The target was adenine phosphoribosyltransferase from Methylibium petroleiphilum.

Target sequence: MNDRHPPSVSTHRHATRMDDRSLIRQTIRTVPDWPSPGVQFRDITPLLQSPKVFRVLIDQFVHRYFDLRPDAIAGLDARGFIIGSVLAYELNIGFVPIRKKGKLPYTTVEESYELEYGSAAVEIHTDAVKAGDRVLLIDDLIATGGTMMAGKRLLERLGATVIEGAAIVDLPELGGAAKLRAAGLPLFTLVSFEGH

Starting minibinder sequence: SKNMKKLIKMMEFLVVLYRKSMKLLEELMAEANDPNISGKDKDEKEKKILIIAYETRDLIEDVKDLVFENGMEEEYLELAEEYPDDIPPLGERQ

Modelled complex:
């Protein structure tokens, strides 16, 4: 014997079966009236709690990035850490946290971004990447793009190139994806939600 | 101590931001439901509402991280008695 084919995974589906992105989308919870009446909040927690769906989710990013070969993955605080660290492990590359200001020890640089009720900042270690590194920047969701834009600026200040931004969810009507693309950041997202 | 006073000030700052976010949500919702609002203006307010909802989720997580990572549950409960209904829910470790 010496057939080295991977285990067969059924990739063909009947017309009534869901594909992987549809499964991911269906598993995302919609929480009505949270945090305030009238809001339809998209909650990704069930994706992480389901072993099957979580594997399907991670495999989407692995298939995308296996051949692109980033030098490191930078994850945005806090849910980008979950997806980003697993992906970094699967690709056998390093993971770099970009944290909310004040949470990293040692020497950092920071970038701020606007919120509707104020401002916030994220920071990265000054030695997180080397000049010339090609970095994937990942988060769970893109809304305004503010946090991801700040992360991009941090990585660029360290001399890295952010080759792509990645997220599970895009909310395209909120303008973040358009803003990030206009700034020269290509994006890869798995599902999107339209409407409010 | 000086470190504890810094943490308490940070906690109070985050609570102020939370109260601002919730007040802004209430105001925008009322404006979006004004019968005289244009469809375009309503759409813009509804987009802001959704943006603030995701920002508020992150803020709630920041408050929880600060409180639980530093063992400040008692200090937080004292603050909560001053502002019932207007501070982030903790949920865990009750």
């Amino acid at each position: 014997m010496n057939d080295r084919h991977p285990p067969s995974v059924s990739t063909h589906r009947h017309a009534t079966r869901m594909d992987d992105r549809s499964l991911i989308r269906q598993t995302i919870r919609t929480v009505p009236d949270w945090p305030s009446p009238g809001v339809q909040f998209r909650d990704i927690t069930p994706l992480l709690q389901s072993p099957k769906v979580f594997r399907v989710l991670i495999d989407q990013f692995v298939h995308r990035y296996f051949d692109l070969r980033p030098d490191a993955i930078a994850g945005l605080d806090a849910r980008g850490f979950i997806i980003g660290s697993v992906l970094a492990y699967e690709l056998n590359i390093g993971f770099v946290p970009i944290r909310k200001k004040g949470k990293l020890p040692y020497t950092t640089v920071e970038e701020s971004y606007e919120l509707e009720y104020g401002s916030a900042a994220v920071e990265i270690h000054t030695d997180a990447v080397k000049a010339g590194d090609r970095v994937l920047l990942i988060d769970d969701l893109i809304a305004t793009g503010g946090t991801m834009m700040a992360g991009k600026r941090l990585l660029e200040r360290l001399g890295a190139t952010v080759i792509e931004g990645a997220a599970i969810v895009d909310l395209p009507e909120l303008g973040g994806a358009a803003k990030l693309r206009a700034a020269g950041l290509p994006l890869f997202t798995l599902v999107s939600f339209e409407g409010h | 101590s000086k470190n504890m006073k810094k943490l308490i000030k940070m906690m109070e700052f985050l609570v102020v931001l939370y109260r601002k976010s919730m007040k802004l949500l209430e105001e925008l919702m009322a404006e979006a439901n004004d019968p005289n609002i244009s469809g375009k203006d309503k759409d813009e307010k509804e987009k802001k509402i959704l943006i603030i909802a995701y920002e508020t989720r992150d803020l709630i997580e920041d408050v929880k991280d600060l409180v639980f990572e530093n063992g400040m549950e008692e200090e937080y409960l004292e603050l909560a008695e001053e502002y019932p209904d207007d501070i982030p829910p903790l949920g865990e470790r009750q």

All structures and binding outcomes were predicted from a model of the interface, not measured.

The first mutant changed the binder from E to L at position 55 and R to W at 57. E55 had touched target L115 and Y117 and hydrogen-bonded to the E116 backbone; R57 had met target W34, F41 and R79 and paired with D140. Predicted binding was far weaker, and the starting design remained the parent. No reliable complex emerged, so lost polar contacts were only a possible cause.

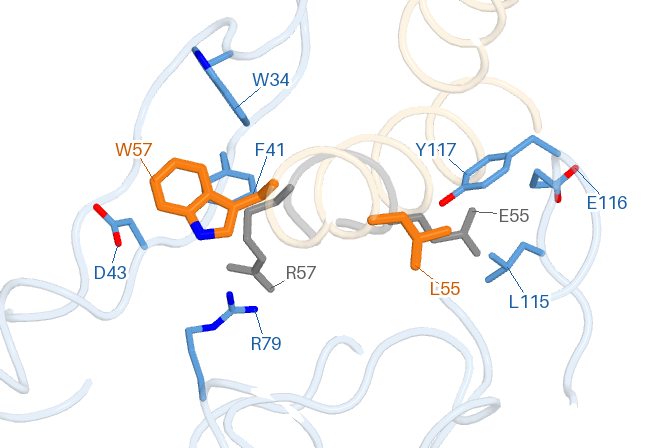
Substitutions E to L at 55 and R to W at 57, with old side chains gray, new ones orange, and target residues, including W34, F41, R79 and E116, blue. The close-ups each come from a single predicted structure, whose polar contacts are dashed; only those that persist from model to model count as bonds in the text.

The next mutant combined I to N at position 52, A to M at 53, E to R at 55 and E to D at 61. I52 and E55 had contacted target E116 and Y117, A53 target P35, and E61 target R79. Predicted affinity fell sharply. The binder could not be placed with confidence, and no single substitution could be blamed.

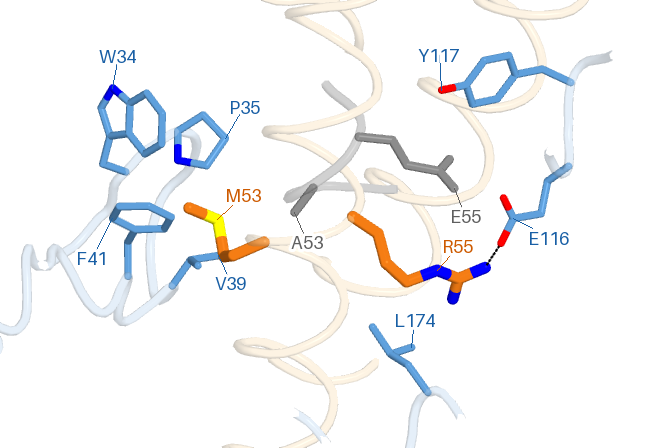
A to M at 53 and E to R at 55, with target P35, E116 and Y117.

L to E at position 17, L to N at 25, D to T at 43 and R to L at 57 followed. The old residues' target partners included Y117, S36, H196 and D140, respectively. This set was expected to hurt, with some doubt. E17 hydrogen-bonded to the target S119 backbone, N25 and T43 disengaged, and L57 lay against target P35 and F41. Losing the H196 and D140 interactions may have outweighed the gains.

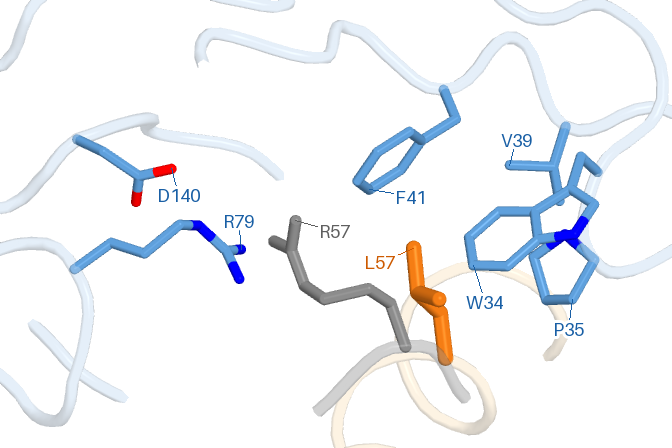
R to L at 57, with target P35, F41, R79 and D140.

E to M at position 55 and L to F at 59 replaced residues that both touched target Y117. Predicted binding was probably weaker. M55 lay along target L115 to Y117 without the former hydrogen bonds, and F59 only grazed Y117, suggesting that hydrophobic bulk was a poor replacement for the original fit.

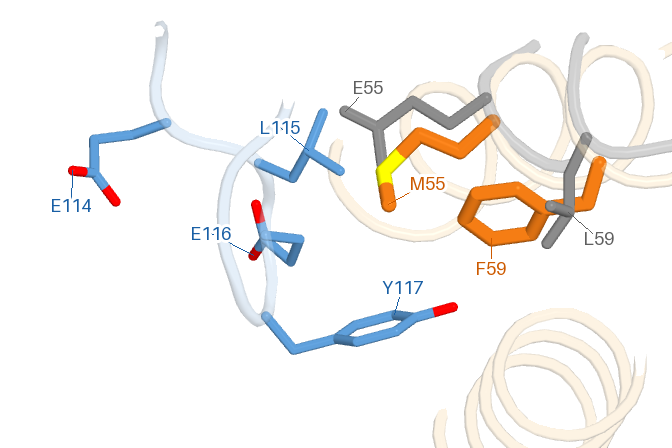
E to M at 55 and L to F at 59, with target L115, E116 and Y117.

Another mutant paired E to L at position 46, which had touched target H196, with E to K at 75, which had no stable partner. It was predicted to bind better and became the parent. L46 reached target G38 and V39 as well as H196, binder I49 gained target P35 and S36, and K75 stayed unengaged. Broader nonpolar packing may have helped in this pose, although neither substitution was tested alone.

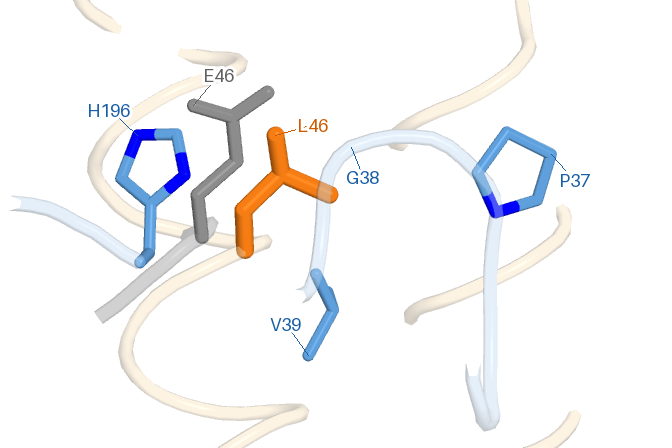
E to L at 46, with target G38, V39 and H196.

K to A at position 2, outside the interface, accompanied D to S at 43, which had hydrogen-bonded to target H196. The pair was predicted to impair binding. A2 made no lasting contact and S43 only brushed the histidine, so the missing hydrogen bond was a plausible cause.

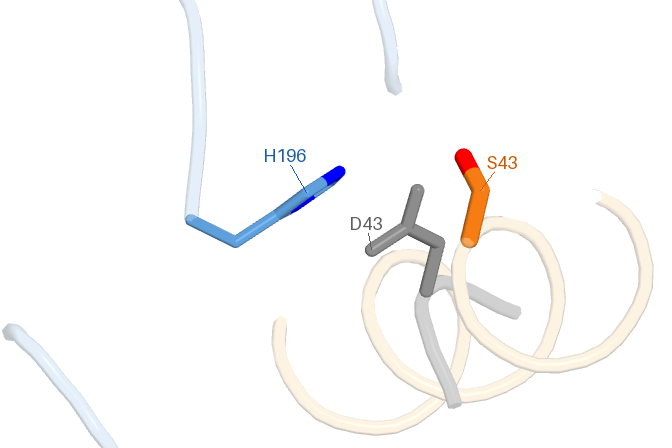
D to S at 43, with target H196.

L to S at position 50 was then combined with E to N at 55. L50 had rested against target V39, F41, L174 and H196, and E55 against target L115 to Y117. Predicted affinity fell. S50 retained only L174, and N55 lacked the glutamate's hydrogen bonds; both side chains may have been too short.

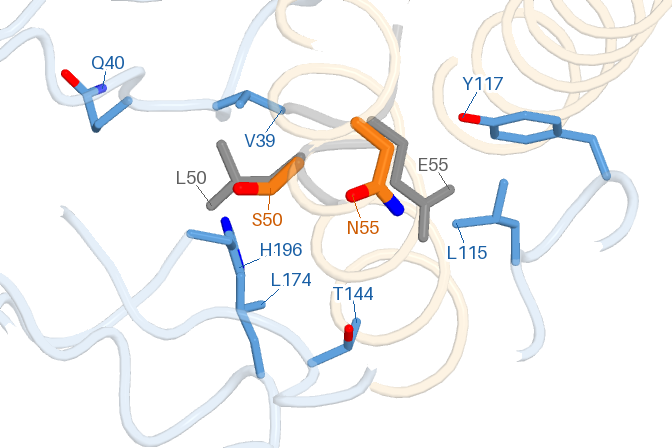
L to S at 50 and E to N at 55, with target V39, L115, Y117 and L174.

The following mutant carried F to N at position 13, V to F at 16, E to S at 31 and L to K at 46. Only L46 had steadily touched the target, at G38, V39 and H196. Predicted affinity rose slightly, making this the parent. The binder shifted: N13 and F16 met target Y117, Y18 met target S36 and P37, and K20 formed a salt bridge with target E116, while S31 and K46 were unengaged. New contacts along the first helix apparently offset the loss of the leucine.

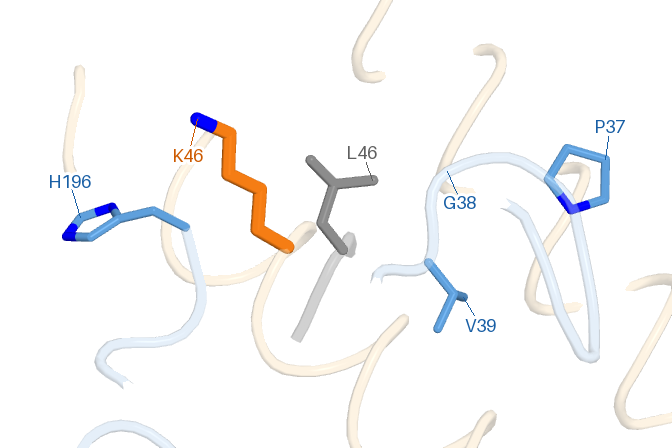
L to K at 46, with target G38, V39 and H196.

D to Y at position 62 and E to W at 69 replaced the salt-bridge partners of target K100 and K103, respectively. The mutant was predicted to bind worse. Y62 touched both lysines and hydrogen-bonded to K100, whereas W69 found no stable partner. This positively charged patch likely preferred carboxylates to aromatic rings.

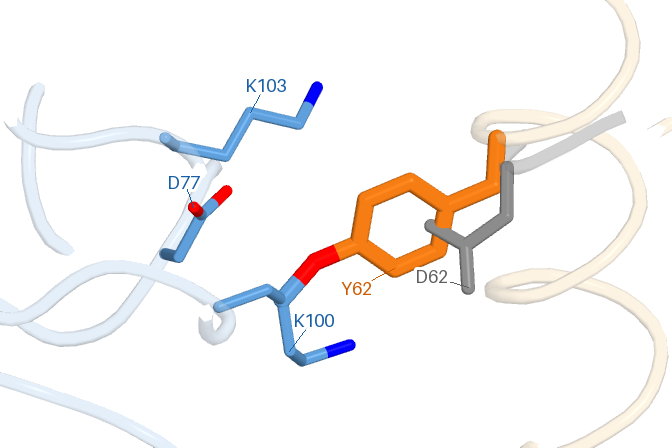
D to Y at 62, with target K100 and K103.

M to Y at position 11 and I to T at 37 altered residues with no persistent target contact. Predicted binding was slightly stronger, and both substitutions were carried forward. Neither new residue engaged the target. Binder P88 gained contact with target W34, but the contacts offered no direct explanation.

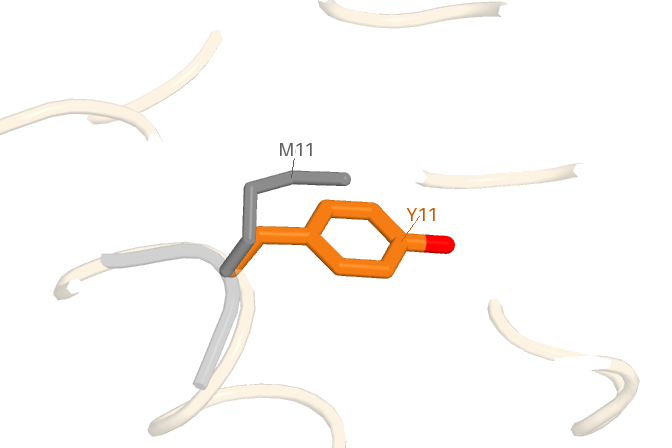
M to Y at 11, with no target residue near enough to show.

Next came F to D at position 16, which had touched target Y117, and K to E at 40, which had been unengaged. Predicted affinity was essentially unchanged, and the parent was retained. D16 scarcely reached Y117, E40 stayed free, and binder K20 lost its salt bridge while K46 gained a hydrogen bond to target H196. The ring at 16 thus seemed dispensable.

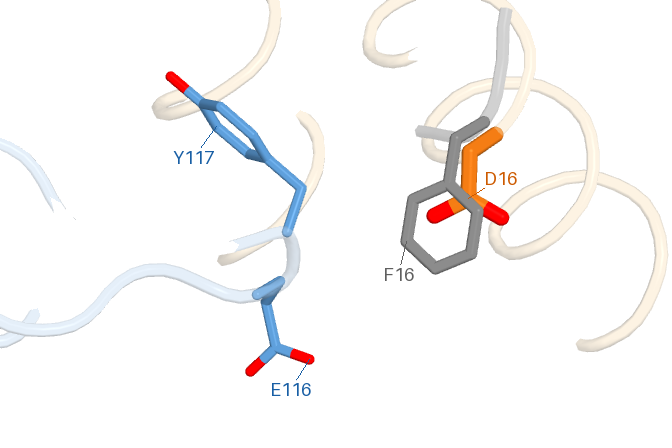
F to D at 16, with target E116 and Y117.

N to D at position 13 was paired with P to E at 88. N13 had contacted target Y117, and P88 target W34 and P35. These substitutions were expected to hurt. D13 still touched Y117 but E88 left the interface, pointing to lost proline packing, though the added negative charge could also have mattered.

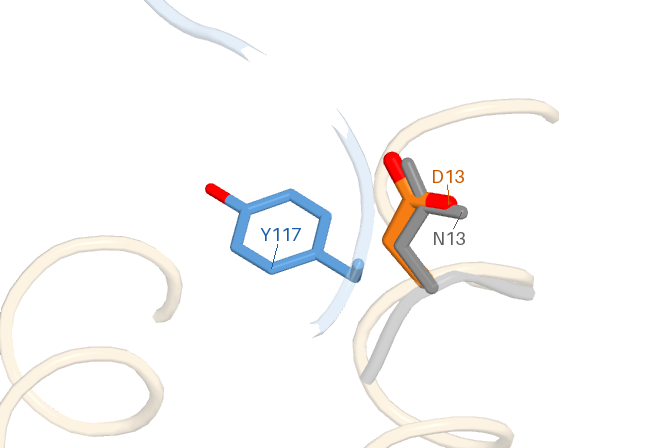
N to D at 13, with target Y117.

L to I at position 25, which had touched target P37 and G38, came with T to I at 56, which had touched target P35. Predicted binding was slightly weaker. I56 kept its partner, I25 moved to target S36 and P37, and binder Y18 lost its hold on those residues. The differently branched side chain at 25 may have disturbed packing along this loop.

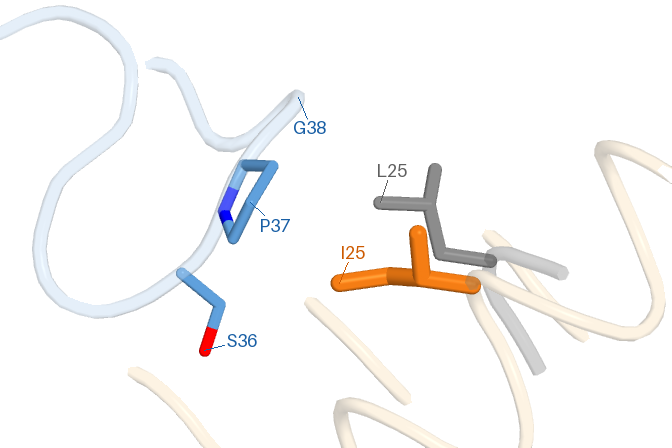
L to I at 25, with target S36, P37 and G38.

A further mutant combined L to M at position 17, R to F at 19, S to G at 38 and P to E at 88. L17 had lain against target Y117 and P88 against target W34 and P35; the others had no regular partner. It was predicted to bind far worse. No dependable pose was available to explain this, although replacing P88 again coincided with a decline.

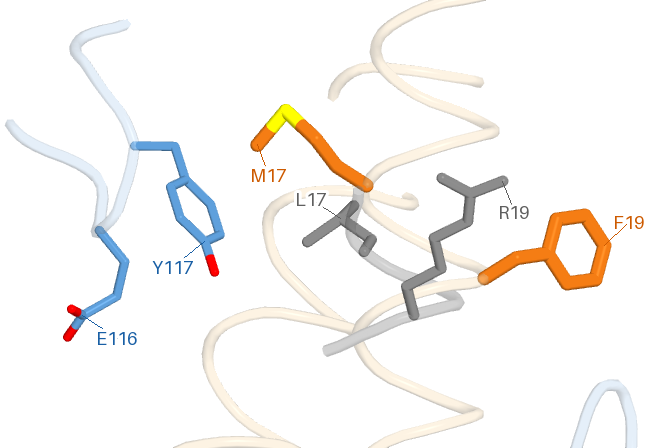
L to M at 17 and R to F at 19, with target E116 and Y117.

The standing parent was the best design overall and was predicted to bind far better than the start, with a confidently modelled interface. Its net substitutions were M to Y at position 11, F to N at 13, V to F at 16, E to S at 31, I to T at 37, E to K at 46 and E to K at 75.

Final sequence: SKNMKKLIKMYENLVFLYRKSMKLLEELMASANDPNTSGKDKDEKKKKILIIAYETRDLIEDVKDLVFENGMEEKYLELAEEYPDDIPPLGERQ

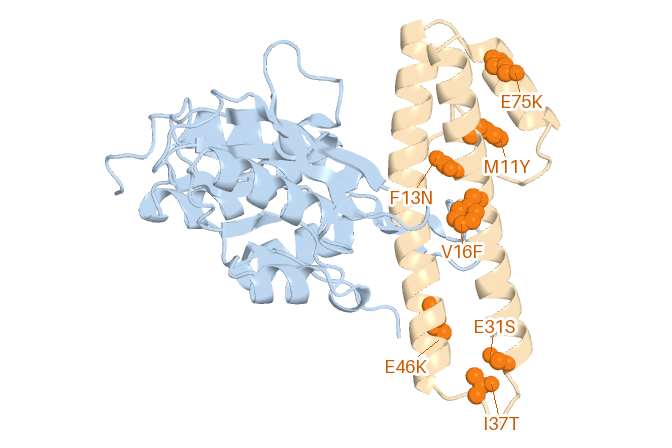
The final complex, with the target pale blue, the binder pale orange and the substituted side chains as orange spheres.

Overall, the predictions favored an interface carried by the binder's second helix. Nonpolar L50 and I51 covered target L174, and aromatic Y54, never varied, lay against target F41, L141 and L171. E55 hydrogen-bonded to the target E116 backbone, and the long R57 side chain reached target W34 and F41. Acidic residues matched the target's basic ones: D58 and E61 with R79, D62 with K100, and D65 with K103. Around this core, the favored design kept aspartate at 43 beside target H196, leucines at 17 and 25 against target Y117 and P37, and proline at 88 against target W34 and P35. Substitutions were always made in groups, so individual effects remained inferences, but the predictions argued against replacing E55, R57 or P88, putting small neutral polar residues at 43 or 50, and exchanging the acids facing the target's lysines for aromatics.